# Mutating a minibinder against a Lactobacillus DUF6978 family protein

Target, a DUF6978 family protein from Lactobacillus: MNLKSNNYVFFLDLNRKGHKRPKCTFQLREKRNKELPLVRIDIIGRPHQNPDGDFKWVNQVVKCPHLHRADFPKYGTHVAVPLLKDNGNFKLSEQDLNNLILCLKKALKFLNVEVALL

Starting binder: QRDLSNNVTPEIDPSDRVNGEAEGTVRARSVDGSFEIQVDYRLDREDRLSLEIRELTSARPASVRLVIPLR

Here is the predicted structure of the unmutated complex.
Amino acid sequence: MNLKSNNYVFFLDLNRKGHKRPKCTFQLREKRNKELPLVRIDIIGRPHQNPDGDFKWVNQVVKCPHLHRADFPKYGTHVAVPLLKDNGNFKLSEQDLNNLILCLKKALKFLNVEVALL
Amino acid sequence: QRDLSNNVTPEIDPSDRVNGEAEGTVRARSVDGSFEIQVDYRLDREDRLSLEIRELTSARPASVRLVIPLR
Repeated sequence: MNLKSNNYVFFLDLNRKGHKRPKCTFQLREKRNKELPLVRIDIIGRPHQNPDGDFKWVNQVVKCPHLHRADFPKYGTHVAVPLLKDNGNFKLSEQDLNNLILCLKKALKFLNVEVALL
Repeated sequence: QRDLSNNVTPEIDPSDRVNGEAEGTVRARSVDGSFEIQVDYRLDREDRLSLEIRELTSARPASVRLVIPLR
């Protein structure tokens, strides 16, 4: 609740495909906590190794697209939540990779987690 | 070192609330000019941040809407 001060400012990062490997990420960070995203969506990128613990995707390697949230109970952004239903059939064309917003829109269409749309 | 020439990082400042809500619009363009977006944002009384993100530089414009609860 202390994040609601009068100086509540965010950075919205949209990172596109790089030179050598596909990457497609979206994240929202608070200006005062730049190293800790409130929300991060990795549409294309490396799989994430989830930690040991007491949550649904414990110890799993979660493929993109996936979601990180600062408010994930106990573990925060250390847990990646898969965005595709039923292991997903998410597919991007080469034309899609040149349009980050379209990539984000397509990934959200197959959401496994409703929180990214609320 | 990452290729930052085609990335954007707009600042979203919803701190000036009127009746518990804030809204605004921001545009950001990448350093190389190849990627430009407009973000329309609103922070409501329940601290839900709504973002509508539009790409301005594509021959095929696209937009996406996200709602992010802050509490």

All structures and binding outcomes were computed, not measured.

## Step 1: R17→Q

Binder R17, in a loop, made no steady target contact. When R17→Q was tried, predicted binding dropped sharply, and the starting design remained the template, the best design so far. The variant could not be placed reliably on the target, a result the contacts did not explain.

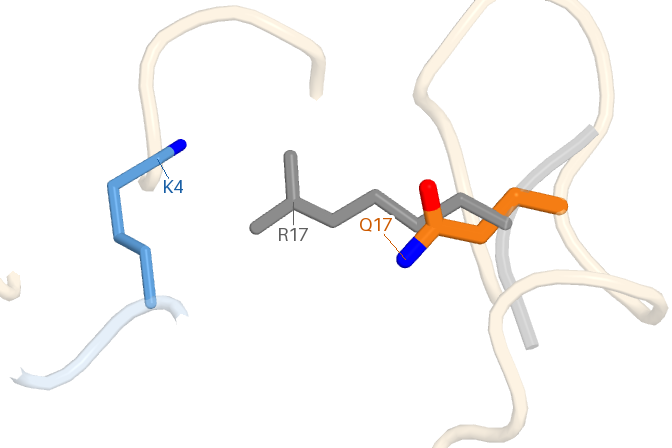
R17→Q near target K4, overlaid on the template's pose, with the old side chain gray, the new one orange and target residues blue. These views use one predicted model apiece and draw its polar contacts as dashes; the description keeps to bonds found in a majority of the models.

## Step 2: I53→L

Binder I53, on strand 4, packed against target L12, F26 and I101. The predicted effect of I53→L on binding was positive, and the variant became the template. Leucine kept F26 and I101 but lost L12. Moving the branch point away from the backbone may have improved the fit in this hydrophobic patch.

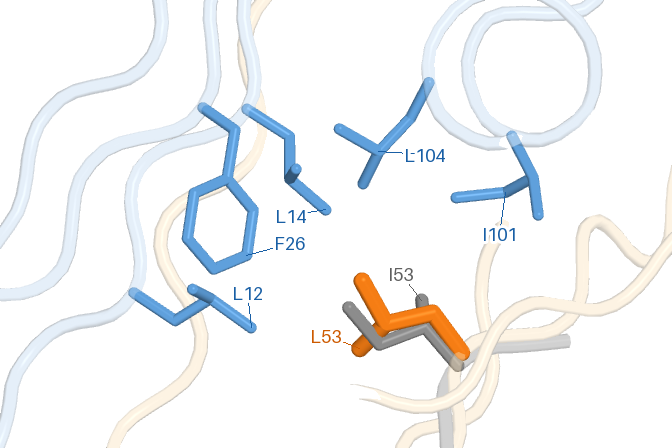
I53→L among target L12, L14, F26, I101 and L104.

## Step 3: N6→Y

Binder N6, on strand 1, lay against target R16 and hydrogen-bonded to it, partly backbone to backbone. The computed verdict on N6→Y was much weaker binding than the template's. No dependable pose emerged. With the strand aligned as it was, an aromatic ring may have been a poor substitute for the small amide.

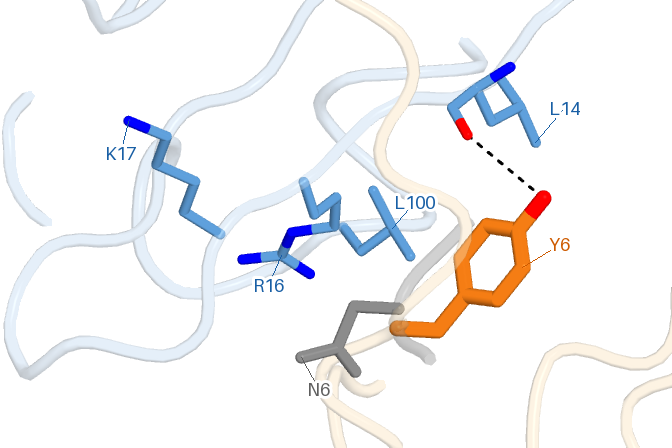
N6→Y with target L14, R16, K17 and L100.

## Step 4: I12→L

Binder I12, on strand 1, paired with the backbone of target F10 and packed against that residue. Carrying I12→L, the binder was predicted to bind much like the template, which was retained. The packing on F10 disappeared, but the backbone bond survived and binder L43 reached target Y8, perhaps in compensation.

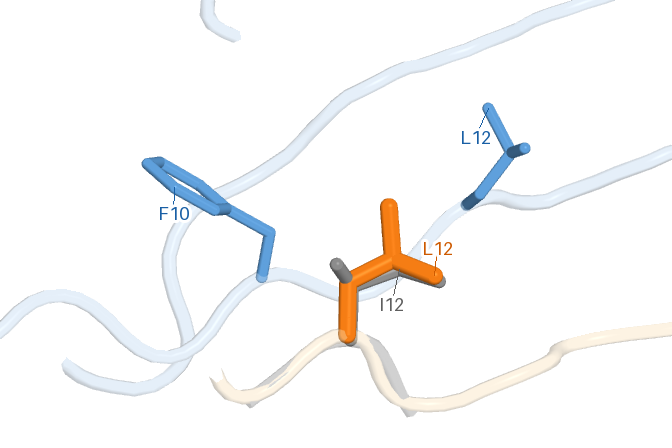
I12→L beside target F10 and L12.

## Step 5: E11→F + I12→L + A62→I

Binder E11 lay on target V9 and F11 and formed a salt bridge with K31. Binder I12 paired with target F10, and binder A62, on strand 5, touched target I101 and L102. With all three mutations, modelled binding came out far weaker than for the template. The pose became uncertain. Since I12→L had been tolerated alone, the lost charge at 11 or crowding at 62 seemed likelier causes.

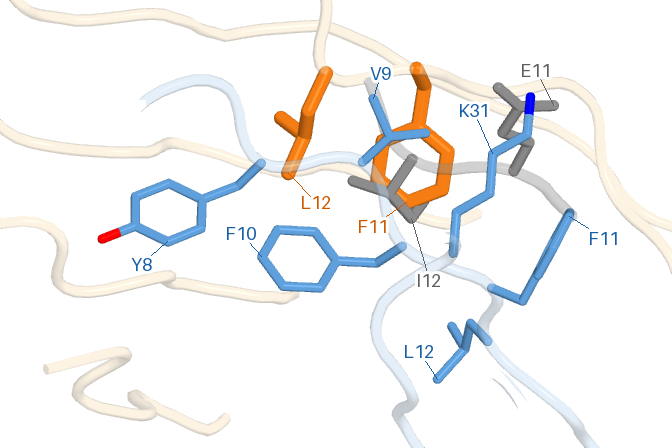
E11→F and I12→L overlaid on the template's pose, with target Y8 through L12 and K31.

## Step 6: T9→S + V39→Y + E55→D

Binder T9 touched target F11 and hydrogen-bonded to D13, while binder V39, on strand 3, touched target L12. Binder E55, on strand 4, lay against target N99 and I101 and bonded to the L100 backbone. Set against the template, the variant was far inferior in predicted binding.

Serine, lacking threonine's methyl group, kept D13 but lost F11. Tyrosine still touched L12, and the shorter aspartate bonded to N99 instead of L100. Binder I12 and L51 also reached target L12, so contacts were gained as well as lost, and no single cause stood out.

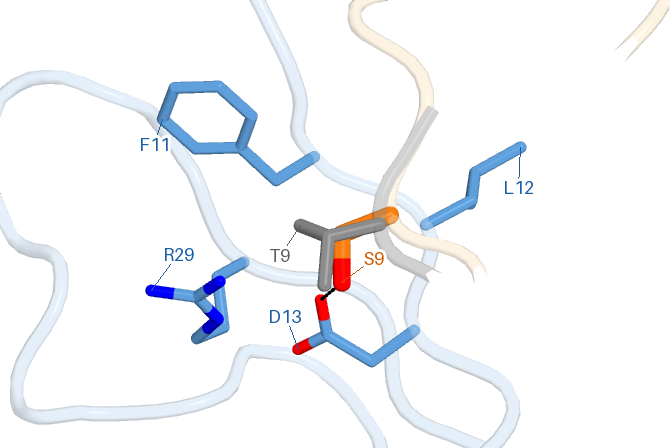
T9→S with target F11, L12, D13 and R29.

## Step 7: V8→I

Binder V8, on strand 1, met target L14 through packing and a backbone hydrogen bond. When V8→I was tried, predicted binding held steady, and the template stayed. Only the backbone bond persisted, suggesting that it mattered more than the packing.

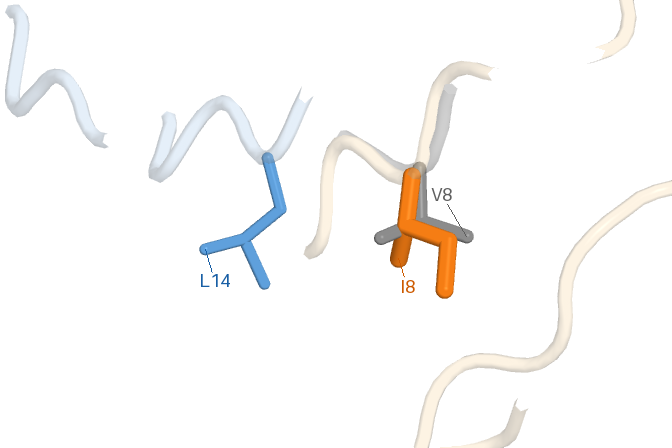
V8→I beside target L14.

## Step 8: R2→E + L49→Q + E55→D

Binder R2, in a loop, had no stable partner. Binder L49, on strand 4, rested on target F10, and binder E55 met target N99, L100 and I101. The combined effect on predicted binding was strongly negative. No reliable complex was obtained. A polar amide against F10 was a plausible liability, but neither the charge reversal nor the shortened acid could be excluded.

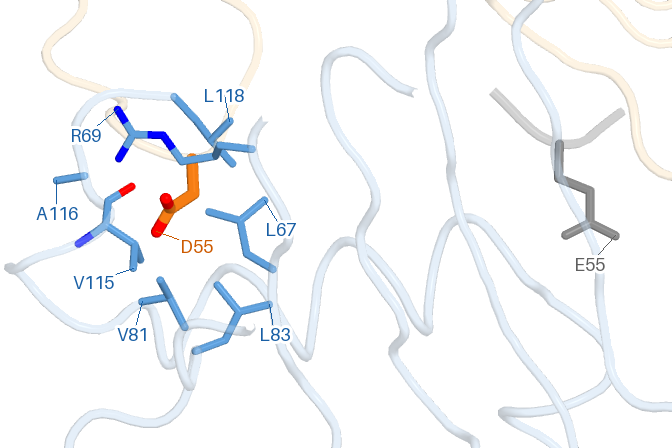
E55→D overlaid on the template's pose, with target L67, R69, V81, L83, V115, A116 and L118.

## Step 9: V8→I + P14→E + V67→L

Binder V8 paired with target L14, the binder's loop residue P14 packed against target Y8 and F10, and binder V67, on strand 5, grazed target L118. The computed verdict was binding much weakened relative to the template.

Binder I8 kept its backbone bond, and L67 only brushed the target. Binder E14 touched target N6 and paired with the Y8 backbone but gave up the aromatic packing. The salt bridge from binder E11 to target K31 also vanished. These losses may have mattered most, since V8→I alone had been neutral.

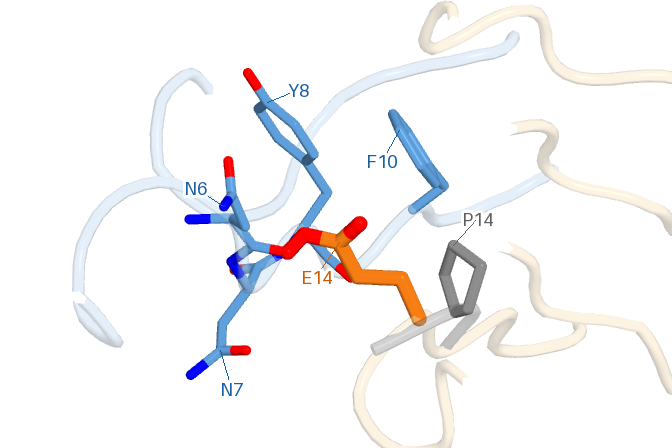
P14→E with target N6, N7, Y8 and F10.

## Step 10: L53→W

Binder L53 sat against target F26 and I101. Carrying L53→W, the design was expected to bind far more weakly than the template. Tryptophan kept both partners and added target L12 and L14. It touched more, but was probably too bulky to let the surrounding surfaces settle together.

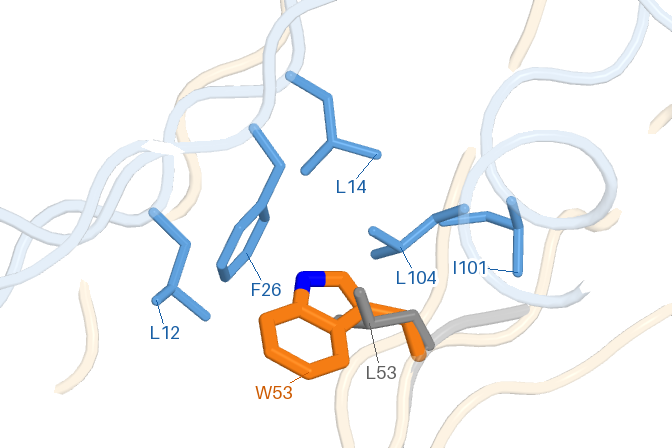
L53→W among target L12, L14, F26, I101 and L104.

## Step 11: E11→Q + D13→L + L51→E

Binder E11 contacted target V9, F11 and K31, and the binder's loop residue D13 touched target V9. Binder L51, on strand 4, lay just within reach of target L12 and F26. With these mutations, predicted binding came out far below the template's. The binder's position was left in doubt. Neutralizing the partner of K31 and placing a charge beside hydrophobic residues could each have contributed.

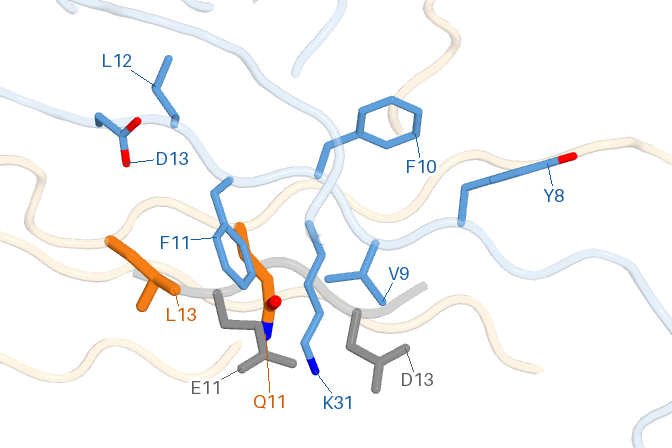
E11→Q and D13→L with target Y8 through D13 and K31.

## Step 12: N6→Y + N7→T + P10→L

On the binder's strand 1, N6 bonded to target R16, N7 bonded to target N15, and P10 paired with the backbone of target L12. Set against the template, this variant was superior in predicted binding and replaced it.

The pose shifted, with the strand sliding by two residues. Binder Y6 took over the backbone bond to target L14 from V8. Binder T7 assumed T9's role, touching target F11 and bonding to D13, while binder L10 paired with and packed against target F10. The binder's R2 and D3 now reached target R16 through G18.

Replacing proline restored a backbone NH, which may have favored the new register. Tyrosine at 6, so costly alone, was accommodated here, apparently because its surroundings had changed. No one mutation could be credited.

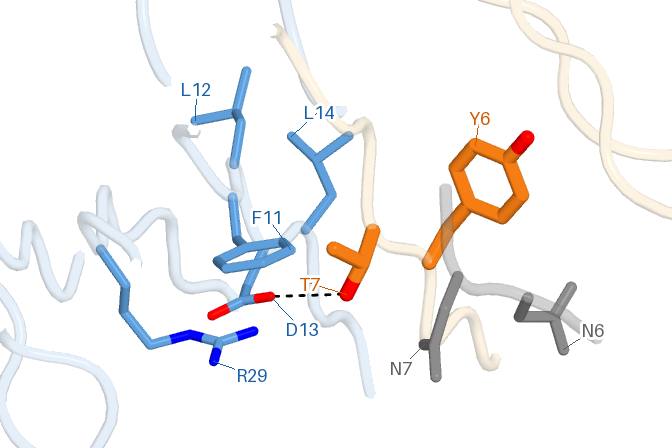
N7→T and N6→Y with target F11, L12, D13, L14 and R29, the old binder overlaid on the new pose.

## Step 13: S63→P

Binder S63, on strand 5, only skimmed target I101 and K105. When S63→P was tried, modelled binding fell below the template's. Proline still grazed K105, but in the neighboring binder loop S58 left target N99 and R60 lost its salt bridge to target D96. R60 also moved away from the like-charged target K106, evidently without offsetting the losses. Proline's rigid backbone may have displaced the loop.

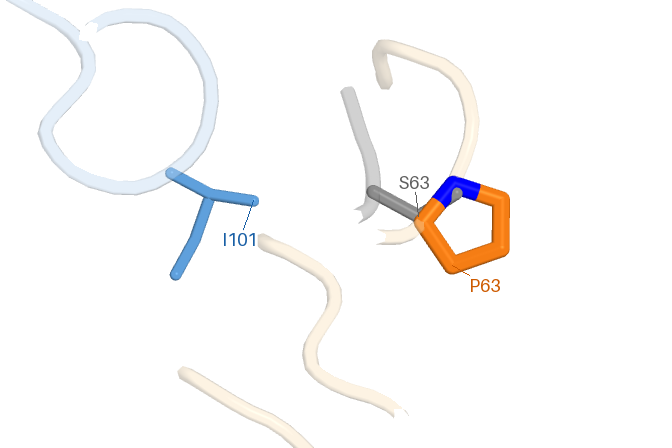
S63→P near target I101.

## Step 14: L53→Q + S58→N + S63→L

Binder L53 packed against target F26 and I101, binder S58 hydrogen-bonded to target N99, and binder S63 was peripheral. The predicted effect of the three mutations was strongly negative. Binder Q53 and N58 made only glancing contacts, and L63 made no lasting one. Binder E55 also lost target N99 and L100. A polar group in the hydrophobic patch was a likely cost, though it was not tested alone.

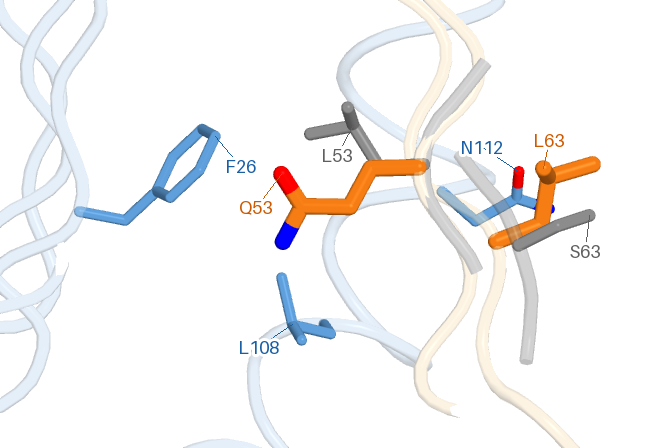
L53→Q and S63→L with target F26, L108 and N112, the old binder overlaid on the new pose.

## Step 15: F35→R

Binder F35, in a loop, packed against target L14. The computed verdict on F35→R was improved binding, making this the new template. Arginine lay against target N98 and hydrogen-bonded to its backbone. Binder L4 also reached N98, and binder Y6 packed on target L14 and L100, although a few contacts elsewhere lapsed. The long, polar side chain probably suited this edge of the interface while leaving L14 to the tyrosine.

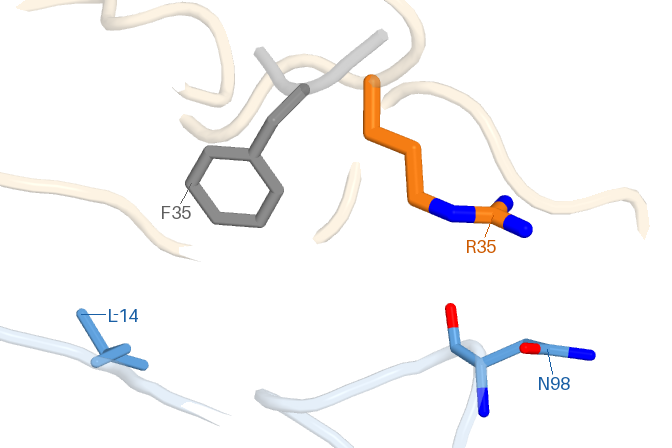
F35→R with target L14 and N98.

## Step 16: L66→I

Binder L66, on strand 5, packed against target F26 and L108. Carrying L66→I, the binder was predicted to bind no differently, and the template stood. Isoleucine kept both contacts and added target L117, suggesting that either isomer filled the space adequately.

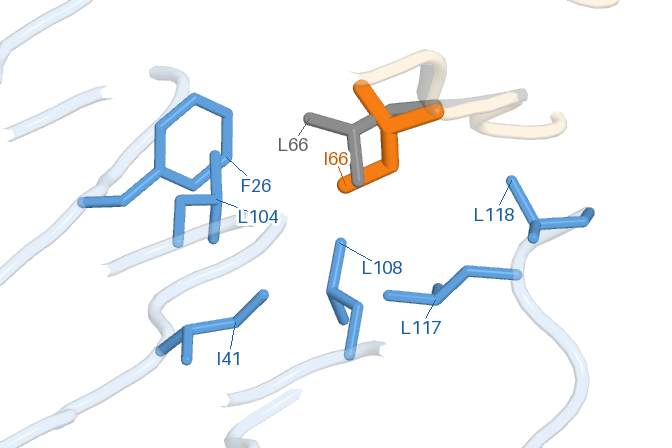
L66→I among target F26, I41, L104, L108, L117 and L118.

## The final design

The best design carried N6→Y + N7→T + P10→L + F35→R + I53→L. Its interface was modelled with confidence, and it was predicted to bind far better than the starting design.

Final binder: QRDLSYTVTLEIDPSDRVNGEAEGTVRARSVDGSREIQVDYRLDREDRLSLELRELTSARPASVRLVIPLR

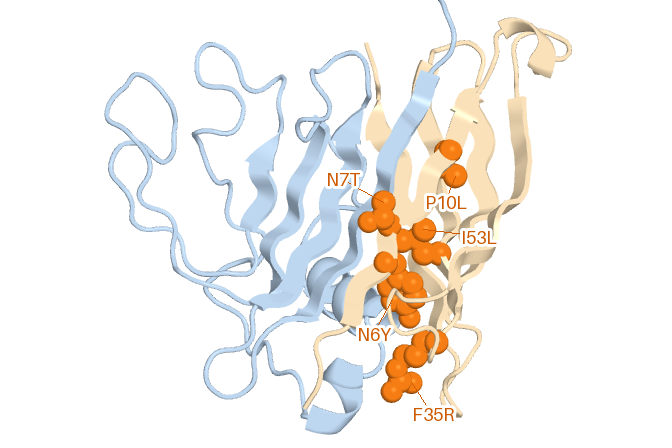
The final complex, with the target pale blue, the binder pale orange and side chains that differ from the start as orange spheres.

## What the target wants from a binder

The predictions favored a strand running antiparallel to the target's, with binder L4, Y6, V8, L10 and I12 bonded to the backbones of target R16, L14, L12, F10 and Y8, respectively. In this register, an aromatic ring at binder position 6 covered target L14 and L100, a hydroxyl at 7 met D13, and leucine at 10 covered F10.

They also favored aliphatic side chains over the target's hydrophobic face. Binder L49 and L70 met target F10, binder V39 and L51 met L12, and binder L53 and L66 met F26, while binder A62 and V64 lay along the target's helix. Leucine was the best residue tried at 53, whereas 66 accepted isoleucine too. At the rim, polar side chains were suitable, with binder R35 bonding to target N98 and binder R60 to target D96.

The predictions argued against tryptophan at binder position 53, proline at 63, glutamine at 17, and tyrosine at 6 without the accompanying strand mutations. Polar residues at 49, 51 or 53 also appeared unfavorable, though they were tried only in combinations.